The target was a CopC domain-containing protein from Hyphomicrobiales.

Target sequence: MKIKTILLGGLTVLFSTFASLAHSPMKSTSPENEAMLDAEPEMLHLNFAKPARVLKVVMTHSTADASHETRVEIPTKDAVEEMHLTPEFMGEGTYKVEWRALGEDGHVIKGDFTFDVAG

Starting antibody Fv, with its heavy chain (HC) and light chain (LC) each numbered sequentially: VH: EVQLVQSGAEVKKPGESLKISCKGSGYIFTDDLIGWVRQMPGKGLEWMGIIYPRTSLARYSPSFQGQVTISADKSITTAYLQWSSLKASDTAMYYCARVRITDDTLVYDLWGQGTLVTVSS VL: DIVMTQTPLSSPVTLGQPASISCRSSQSLTEPFFAPQLSWLQQRPGQPPRLLIYEATNRASGVPDRFSGSGAGTDFTLKISRVEAEDVGVYYCMQTHEDPHTFGGGTKVEIK

A model of the two together, with the target as the first chain:
Amino acid sequence: MKIKTILLGGLTVLFSTFASLAHSPMKSTSPENEAMLDAEPEMLHLNFAKPARVLKVVMTHSTADASHETRVEIPTKDAVEEMHLTPEFMGEGTYKVEWRALGEDGHVIKGDFTFDVAG
Amino acid sequence: EVQLVQSGAEVKKPGESLKISCKGSGYIFTDDLIGWVRQMPGKGLEWMGIIYPRTSLARYSPSFQGQVTISADKSITTAYLQWSSLKASDTAMYYCARVRITDDTLVYDLWGQGTLVTVSS
Amino acid sequence: DIVMTQTPLSSPVTLGQPASISCRSSQSLTEPFFAPQLSWLQQRPGQPPRLLIYEATNRASGVPDRFSGSGAGTDFTLKISRVEAEDVGVYYCMQTHEDPHTFGGGTKVEIK
């Protein structure tokens, strides 16, 4: 029962905050935008509404004392609906992921998402 | 040699149809996009739209949406700009350009010689 | 639409003297970690446009080093350190930051 509620709640949360994303080429991300995590995620997951060629991804890790940018390696130049990225995470702090991709119509599409990792 | 070669000048009457061409050579045609730009006599440059030959999908400036058709035939490395019914106000020079995808930007790095279209009664 | 405003409209220059052309965008073209999508084009009399500068500061292949680009945000500049006779023509800035792609109104460089 809670597992089904969590899936529906997660989907509902996406649709509730999705009002601005309803016109976005990004269907969803993992971590979700503004997620609060207890531990580093295993990966970044980009879910596009239509196939896109990822051009550039920059991950910024920030703490009270410092910030560090990583240009995330892109494993393929092919257009994909989903991309899994495995950057080196740097522990607790705030992460901002900024991305650019080429859509099927040749439009450079862009977006970002954030998540926090608790110590 | 990397180049874009456009079809020759056209003299047309209002109401006639027209399809002009832009043939790319010396590069992988489907790696890049093709943009179309209008220059009216004595005026500046105006973006008409862009096509991604790999997918044949085109995007248009709002000013030209529904006024022209942009297409490509990747088997002969050629892009097209087409009117179903020309107007006298379509009299202009028309350029195609290769739009290269750099790291994360679009760059109009190679231009065709232009096709002069004259539409008069 | 991003409006691109160029000044001056006309730049008569003595041979060997510098020229400076300004381009202002109606919104910022600068984003952290991403190159600004701002180009400079040259159109010599009777010729198609030619790429001079891309990403605000990078010279295209074959462009002489007397051409340089600078700027960020909404303000961009093309400089010609020593104008030569072959530099006569109209110069355009162009943004590809968002659709529609837009050009400045052009700056005519002439020898006086």
């Amino acid at each position: 029962m809670k597992i089904k509620t969590i899936l529906l709640g997660g989907l509902t949360v996406l649709f509730s905050t999705f009002a601005s994303l309803a016109h976005s080429p990004m269907k969803s991300t993992s971590p979700e935008n503004e997620a609060m995590l207890d531990a580093e995620p295993e990966m970044l997951h980009l879910n596009f509404a239509k196939p896109a060629r990822v051009l550039k991804v920059v991950m910024t890790h920030s703490t009270a004392d410092a910030s560090h940018e990583t240009r995330v390696e892109i494993p393929t130049k092919d257009a994909v609906e989903e991309m899994h990225l495995t950057p080196e995470f740097m522990g607790e702090g705030t992460y901002k992921v900024e991305w650019r991709a080429l859509g099927e119509d040749g439009h450079v599409i862009k977006g970002d998402f954030t998540f926090d990792v608790a110590g | 040699e990397v180049q874009l070669v456009q079809s020759g000048a056209e003299v047309k009457k209002p109401g006639e149809s027209l399809k002009i061409s832009c043939k790319g050579s010396g590069y992988i045609f489907t790696d890049d996009l093709i943009g179309w730009v209008r220059q009216m006599p004595g005026k500046g440059l105006e973006w008409m739209g862009i096509i991604y030959p790999r997918t044949s999908l085109a995007r248009y400036s709002p000013s030209f949406q529904g006024q022209v058709t942009i297409s490509a035939d990747k088997s002969i490395t050629t892009a097209y700009l087409q009117w179903s019914s020309l107007k006298a106000s379509d009299t202009a020079m028309y350029y195609c350009a290769r739009v290269r995808i750099t790291d994360d930007t679009l760059v109009y790095d190679l231009w065709g010689q232009g096709t002069l279209v004259t539409v008069s009664s | 639409d991003i409006v691109m405003t160029q000044t001056p409209l006309s730049s008569p220059v003595t041979l060997g003297q510098p020229a400076s052309i300004s381009c202002r965008s109606s919104q910022s073209l600068t984003e952290p970690f991403f190159a600004p999508q701002l180009s400079w084009l040259q159109q010599r009399p009777g010729q198609p446009p030619r790429l001079l500068i891309y990403e605000a500061t990078n010279r295209a292949s074959g462009v002489p080093d007397r051409f340089s680009g600078s700027g960020a945000g909404t303000d961009f500049t093309l400089k010609i350190s020593r104008v030569e006779a072959e530099d006569v023509g109209v110069y355009y800035c162009m943004q590809t930051h968002e659709d529609p792609h837009t050009f400045g109104g052009g700056t005519k460089v002439e020898i006086k």

All structures and binding outcomes described here were computed, and none was measured in the laboratory.

The first design carried the swap HC Y52G. In the starting antibody, this CDR-H2 tyrosine lay against target Leu102, Glu104, Asp105 and Gly106. The variant scored below the start. Glycine kept no lasting contact with the target, and among other shifts, nearby HC Thr55 lost its packing against target Glu104. The aromatic ring probably both covered this turn of the target and supported its neighbours. The starting antibody remained the working design.

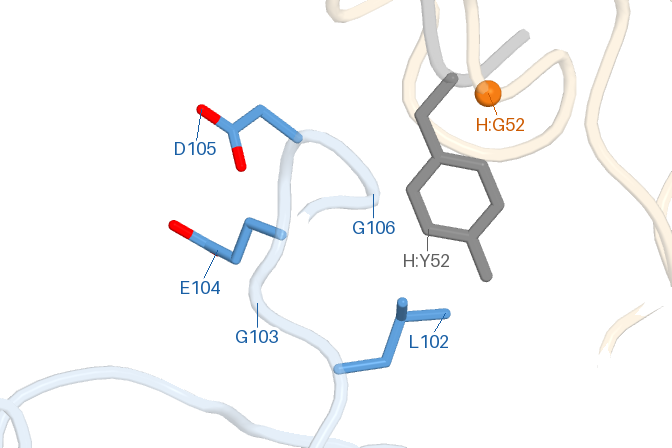
HC Y52G is shown beside target Leu102 through Gly106, with the old side chain in gray, the new residue in orange and the target residues in blue. Only one of the repeated predictions is pictured each time, with dashes for its possible hydrogen bonds; some don't hold up in repeat predictions, and the text doesn't count them.

In CDR-L1, LC F33N replaced a phenylalanine that touched target Val58 and Glu69 and made a backbone hydrogen bond to target Lys56. The swap was predicted to strengthen binding. Asparagine kept the backbone bond and the Val58 contact, let go of Glu69, and added a hydrogen bond to target Glu98. A small polar amide may have suited this partly acidic patch better than a nonpolar ring. This variant became the working design.

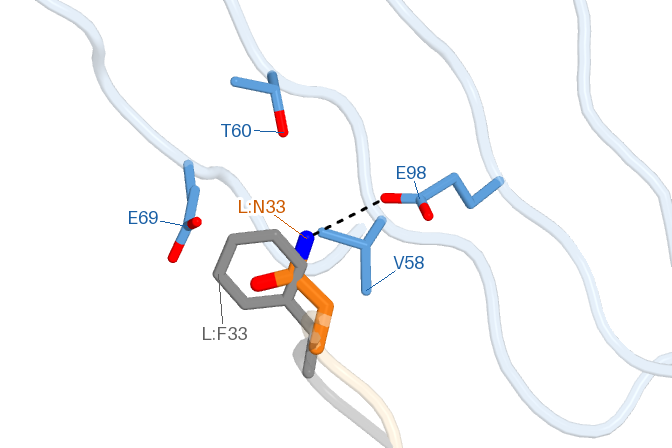
LC F33N is shown with target Val58, Thr60, Glu69 and Glu98.

HC D31N removed the charge from a CDR-H1 aspartate that only grazed target Arg53. The design ranked about level with the working design. Asparagine made the same glancing contact, which suggested that a charge so far out on the rim contributed little. The swap was not carried forward.

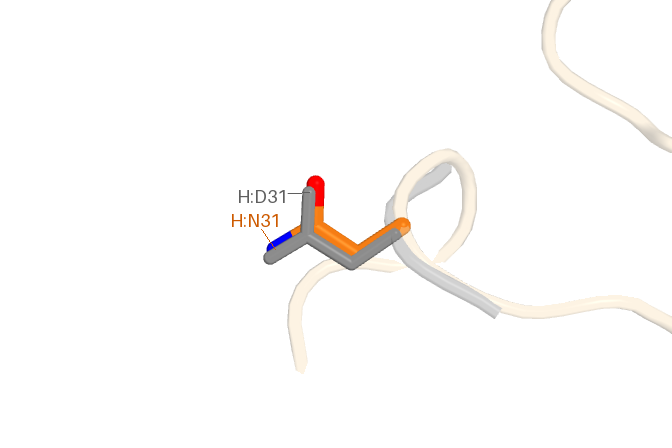
HC D31N is shown with no target residue near enough to be drawn.

LC E31R reversed the charge of a CDR-L1 glutamate that formed salt bridges with target Arg100 and Lys110. This design underperformed in silico. The bridges disappeared, and the arginine placed its positive charge close to Lys110. Attraction had probably turned into repulsion, and a new backbone hydrogen bond between HC Asp104 and target Arg100 did not make up the difference. The working design kept its glutamate.

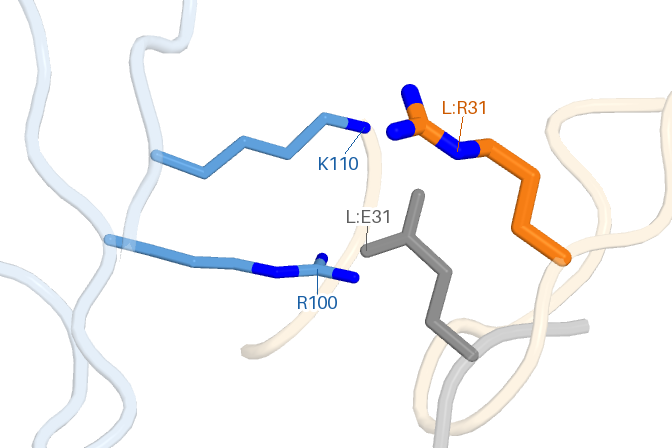
LC E31R is shown next to target Arg100 and Lys110.

HC T55I altered a CDR-H2 threonine that rested against target Glu104 and hydrogen-bonded to its backbone. The variant scored far below the working design and was dropped. Isoleucine still touched Glu104, but the hydrogen bond was gone. HC Leu57 also lost its packing against target Glu104, as did HC Arg59 against target Asp105. Threonine and isoleucine both branch at the beta carbon, but only threonine has a hydroxyl. That group likely pinned CDR-H2 to the target loop, whereas the larger hydrocarbon may have nudged the two apart.

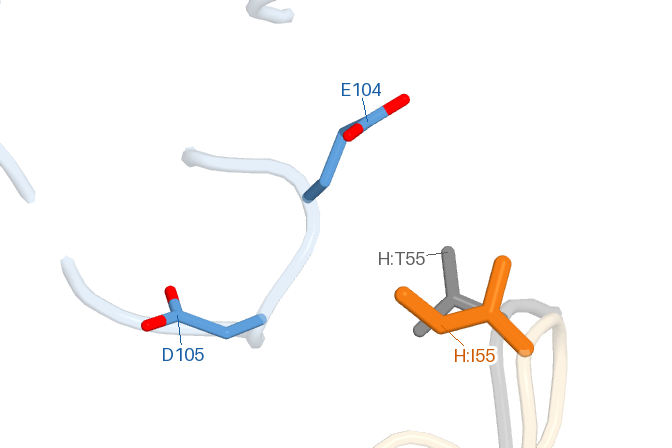
HC T55I is shown alongside target Glu104 and Asp105.

In CDR-H3, HC D103K put lysine in place of an aspartate that formed a salt bridge with target Arg71. The swap was predicted to weaken binding sharply. Lysine made only faint contact with target Leu55, Lys56 and Arg71. The likely cost was twofold, since an ion pair had been removed and a positive charge had been brought into an already basic patch. Aspartate was retained.

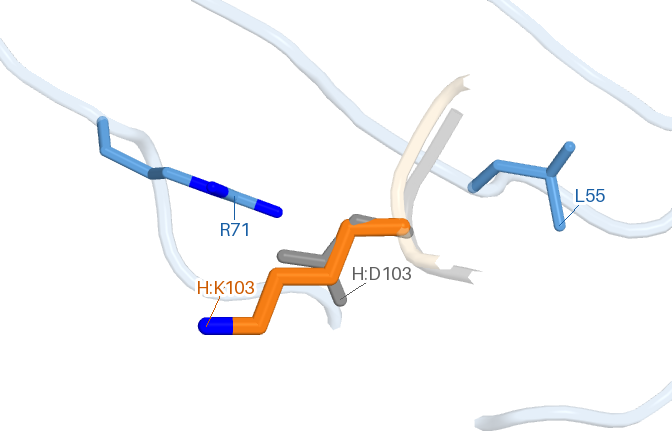
HC D103K is shown with target Leu55 and Arg71.

HC D103Q exchanged the same aspartate, the partner of target Arg71, for a neutral amide. This design ranked lower than the working design, though the drop was smaller than with lysine. Glutamine reached Arg71 through a hydrogen bond instead of a salt bridge. A neutral polar group apparently avoided repulsion but could not replace the attraction of opposite charges. The working design was unchanged.

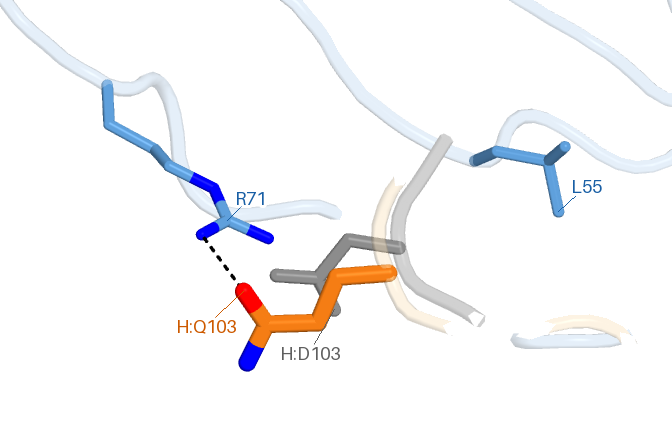
HC D103Q is shown near target Leu55 and Arg71.

HC L106F enlarged a CDR-H3 leucine that sat against target Val108. The model predicted diminished binding. Phenylalanine kept the Val108 contact and also reached target Leu102. Elsewhere, HC Asp31 gained a backbone hydrogen bond to target Arg53, while HC Arg59 lost its packing against target Asp105. These contacts did not clearly explain the result, although the rigid ring may have fitted the space less comfortably. Leucine stayed.

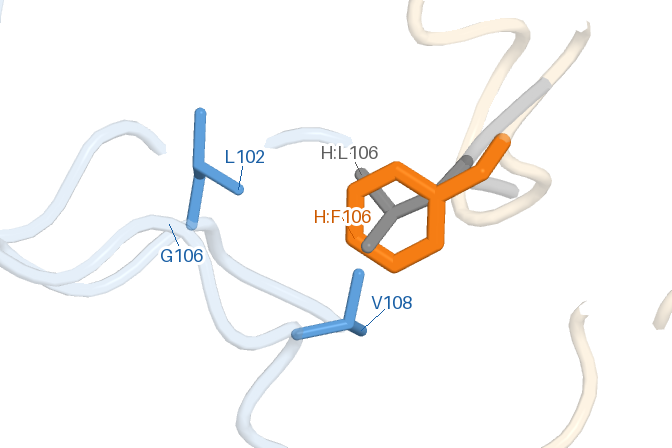
HC L106F is shown among target Leu102, Gly106 and Val108.

LC E31D shortened the glutamate that paired with target Arg100 and Lys110 by one methylene group. Predicted binding was essentially unchanged. Aspartate preserved the salt bridges, while its packing moved from Lys110 to Arg100. Set beside the arginine design, this suggested that negative charge mattered more here than exact reach. The working design continued with glutamate.

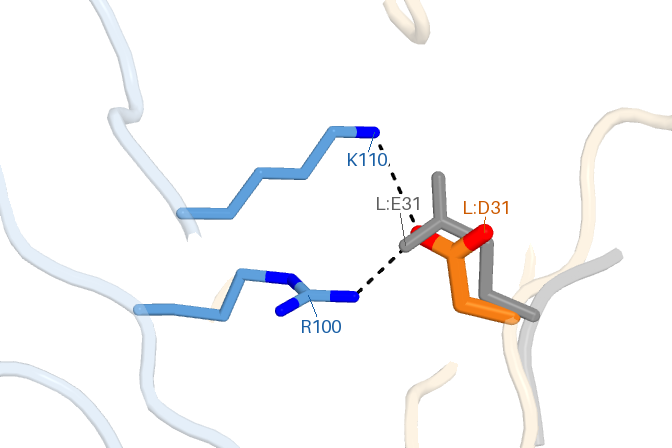
LC E31D is shown with target Arg100 and Lys110.

LC E31W placed a large, neutral aromatic group at that same site, where glutamate bridged target Arg100 and Lys110. The design scored below the working design and was set aside. Tryptophan leaned on Lys110 but formed no salt bridge, and among the changes elsewhere, HC Arg54 came close to the like-charged target Arg53. Surface contact seemed a poor substitute for an acid facing these basic residues.

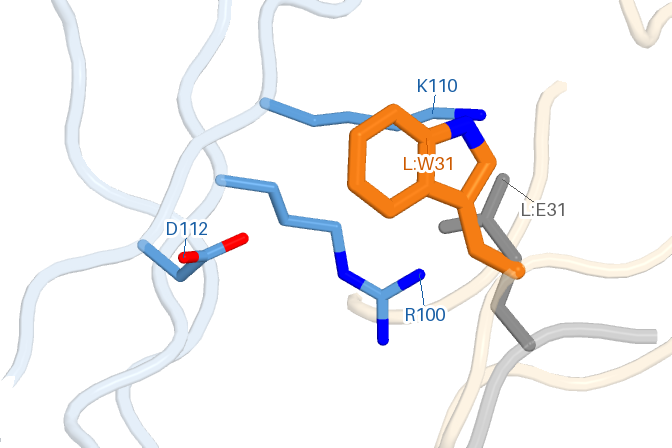
LC E31W is shown beside target Arg100, Lys110 and Asp112.

LC N33H changed the asparagine adopted earlier, which touched target Val58, hydrogen-bonded to target Glu98 and made a backbone bond to target Lys56. The variant scored on a par with the working design. Histidine kept those interactions and added packing and a hydrogen bond with target Glu69, without evident benefit. Both polar residues bonded to Glu98, as phenylalanine had not, so that bond was plausibly the useful feature. Asparagine remained in place.

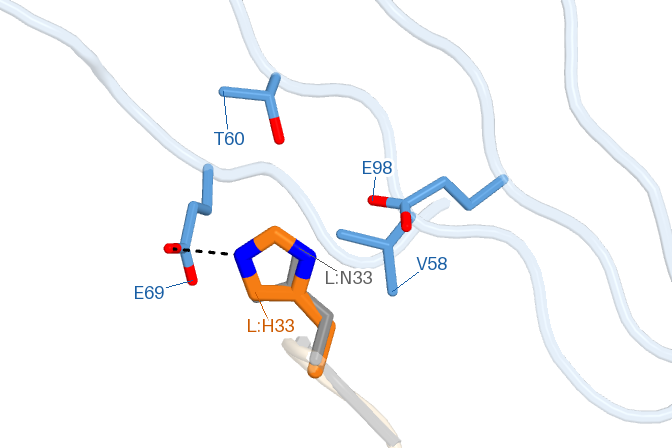
LC N33H is shown with target Val58, Thr60, Glu69 and Glu98.

HC D103W introduced tryptophan at the CDR-H3 aspartate that paired with target Arg71. In silico, it underperformed the working design. The indole lay against Arg71, but the salt bridge was lost. Because a basic, a neutral polar and an aromatic replacement had all fallen short, the negative charge appeared to be what this position needed. The swap was discarded.

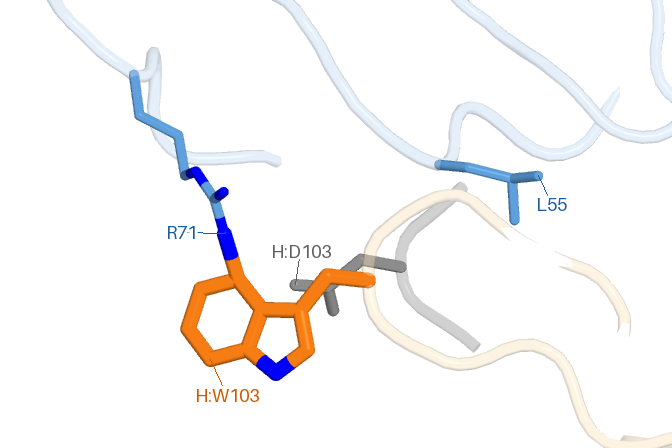
HC D103W is shown next to target Leu55 and Arg71.

In CDR-L3, LC H97D replaced a histidine that merely brushed target Lys110. This swap was predicted to boost binding. Aspartate turned the marginal contact into a salt bridge with Lys110, a residue also engaged by LC Glu31. Histidine is mostly uncharged at neutral pH, so a carboxylate probably complemented this basic surface better. The swap joined LC F33N in the working design.

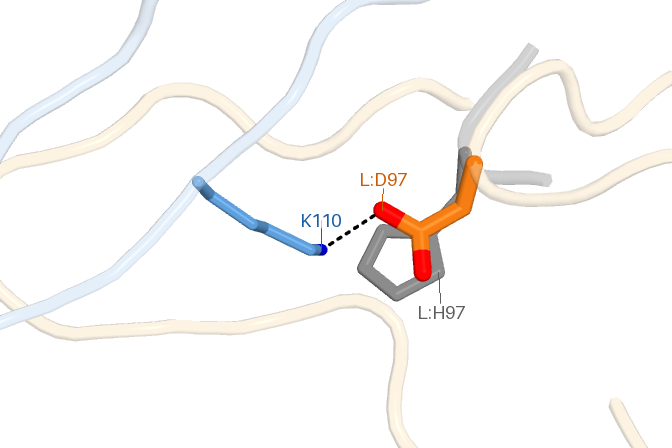
LC H97D is shown with target Lys110.

HC T105G removed the side chain of a CDR-H3 threonine that had no persistent contact with the target. The variant ranked higher than the working design. Glycine itself only skimmed target Val108, but the contacts around it shifted. HC Asp103 now lay against target Lys56, and LC Phe34 reached target Trp99. HC Asp104 traded its packing against target Lys56 and Arg100 for a backbone hydrogen bond to Arg100, and HC Tyr52 lost contact with target Glu104. Glycine allows backbone conformations that threonine disfavors, so the loop may have settled with less strain. The new hydrogen bond was unlikely to be the whole reason, since it had also appeared in lower-ranking designs. The swap was kept.

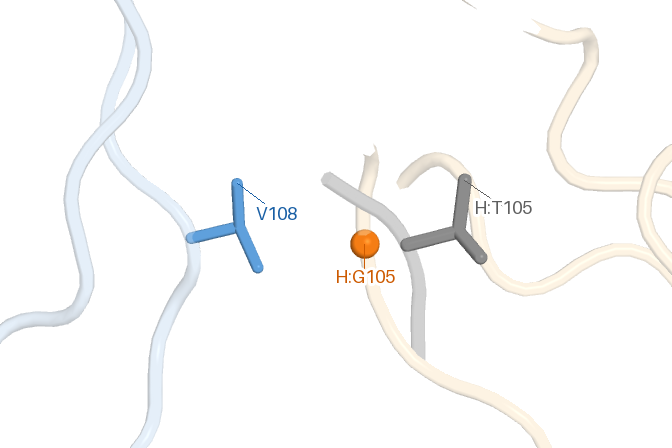
HC T105G is shown near target Val108.

The best design overall was therefore LC F33N + LC H97D + HC T105G. It scored far above the starting antibody, and its interface was modelled with confidence.

Final sequence: VH: EVQLVQSGAEVKKPGESLKISCKGSGYIFTDDLIGWVRQMPGKGLEWMGIIYPRTSLARYSPSFQGQVTISADKSITTAYLQWSSLKASDTAMYYCARVRITDDGLVYDLWGQGTLVTVSS VL: DIVMTQTPLSSPVTLGQPASISCRSSQSLTEPNFAPQLSWLQQRPGQPPRLLIYEATNRASGVPDRFSGSGAGTDFTLKISRVEAEDVGVYYCMQTDEDPHTFGGGTKVEIK

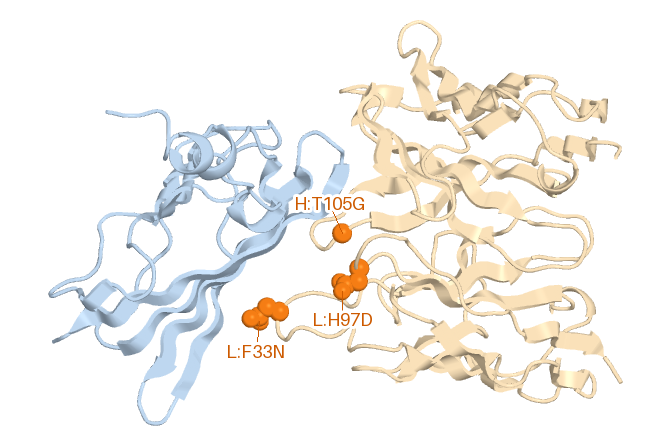
The whole final complex is shown with the target in pale blue, the antibody in pale orange and the side chains that differ from the start as orange spheres.

Taken together, the predictions favored a binder that met the basic residues on the target's strands with acids. HC Asp103 paired with target Arg71, glutamate or aspartate at LC position 31 with target Arg100 and Lys110, and LC Asp97 with target Lys110. Beside target Glu98, they favored a hydrogen-bonding side chain at LC position 33, either asparagine or histidine. Around the target loop at Glu104 and Asp105, they favored the ring of HC Tyr52 and especially the hydroxyl-bearing HC Thr55. Within CDR-H3, they preferred glycine at HC position 105, followed by a leucine against target Val108. HC Leu33, Leu57, Arg59, Ile101 and Asp104 and LC Phe34 also lined the modelled interface, but were never varied.

The predictions disfavored positive or neutral replacements for the acids at HC position 103 and LC position 31, removal of the ring at HC position 52, and a nonpolar side chain at HC position 55. Added aromatic bulk did not help at LC position 31 or at HC positions 103 and 106. On this surface, predicted binding gained more from matched charges, well-placed hydrogen bonds and, probably, a pliable CDR-H3 than from larger side chains.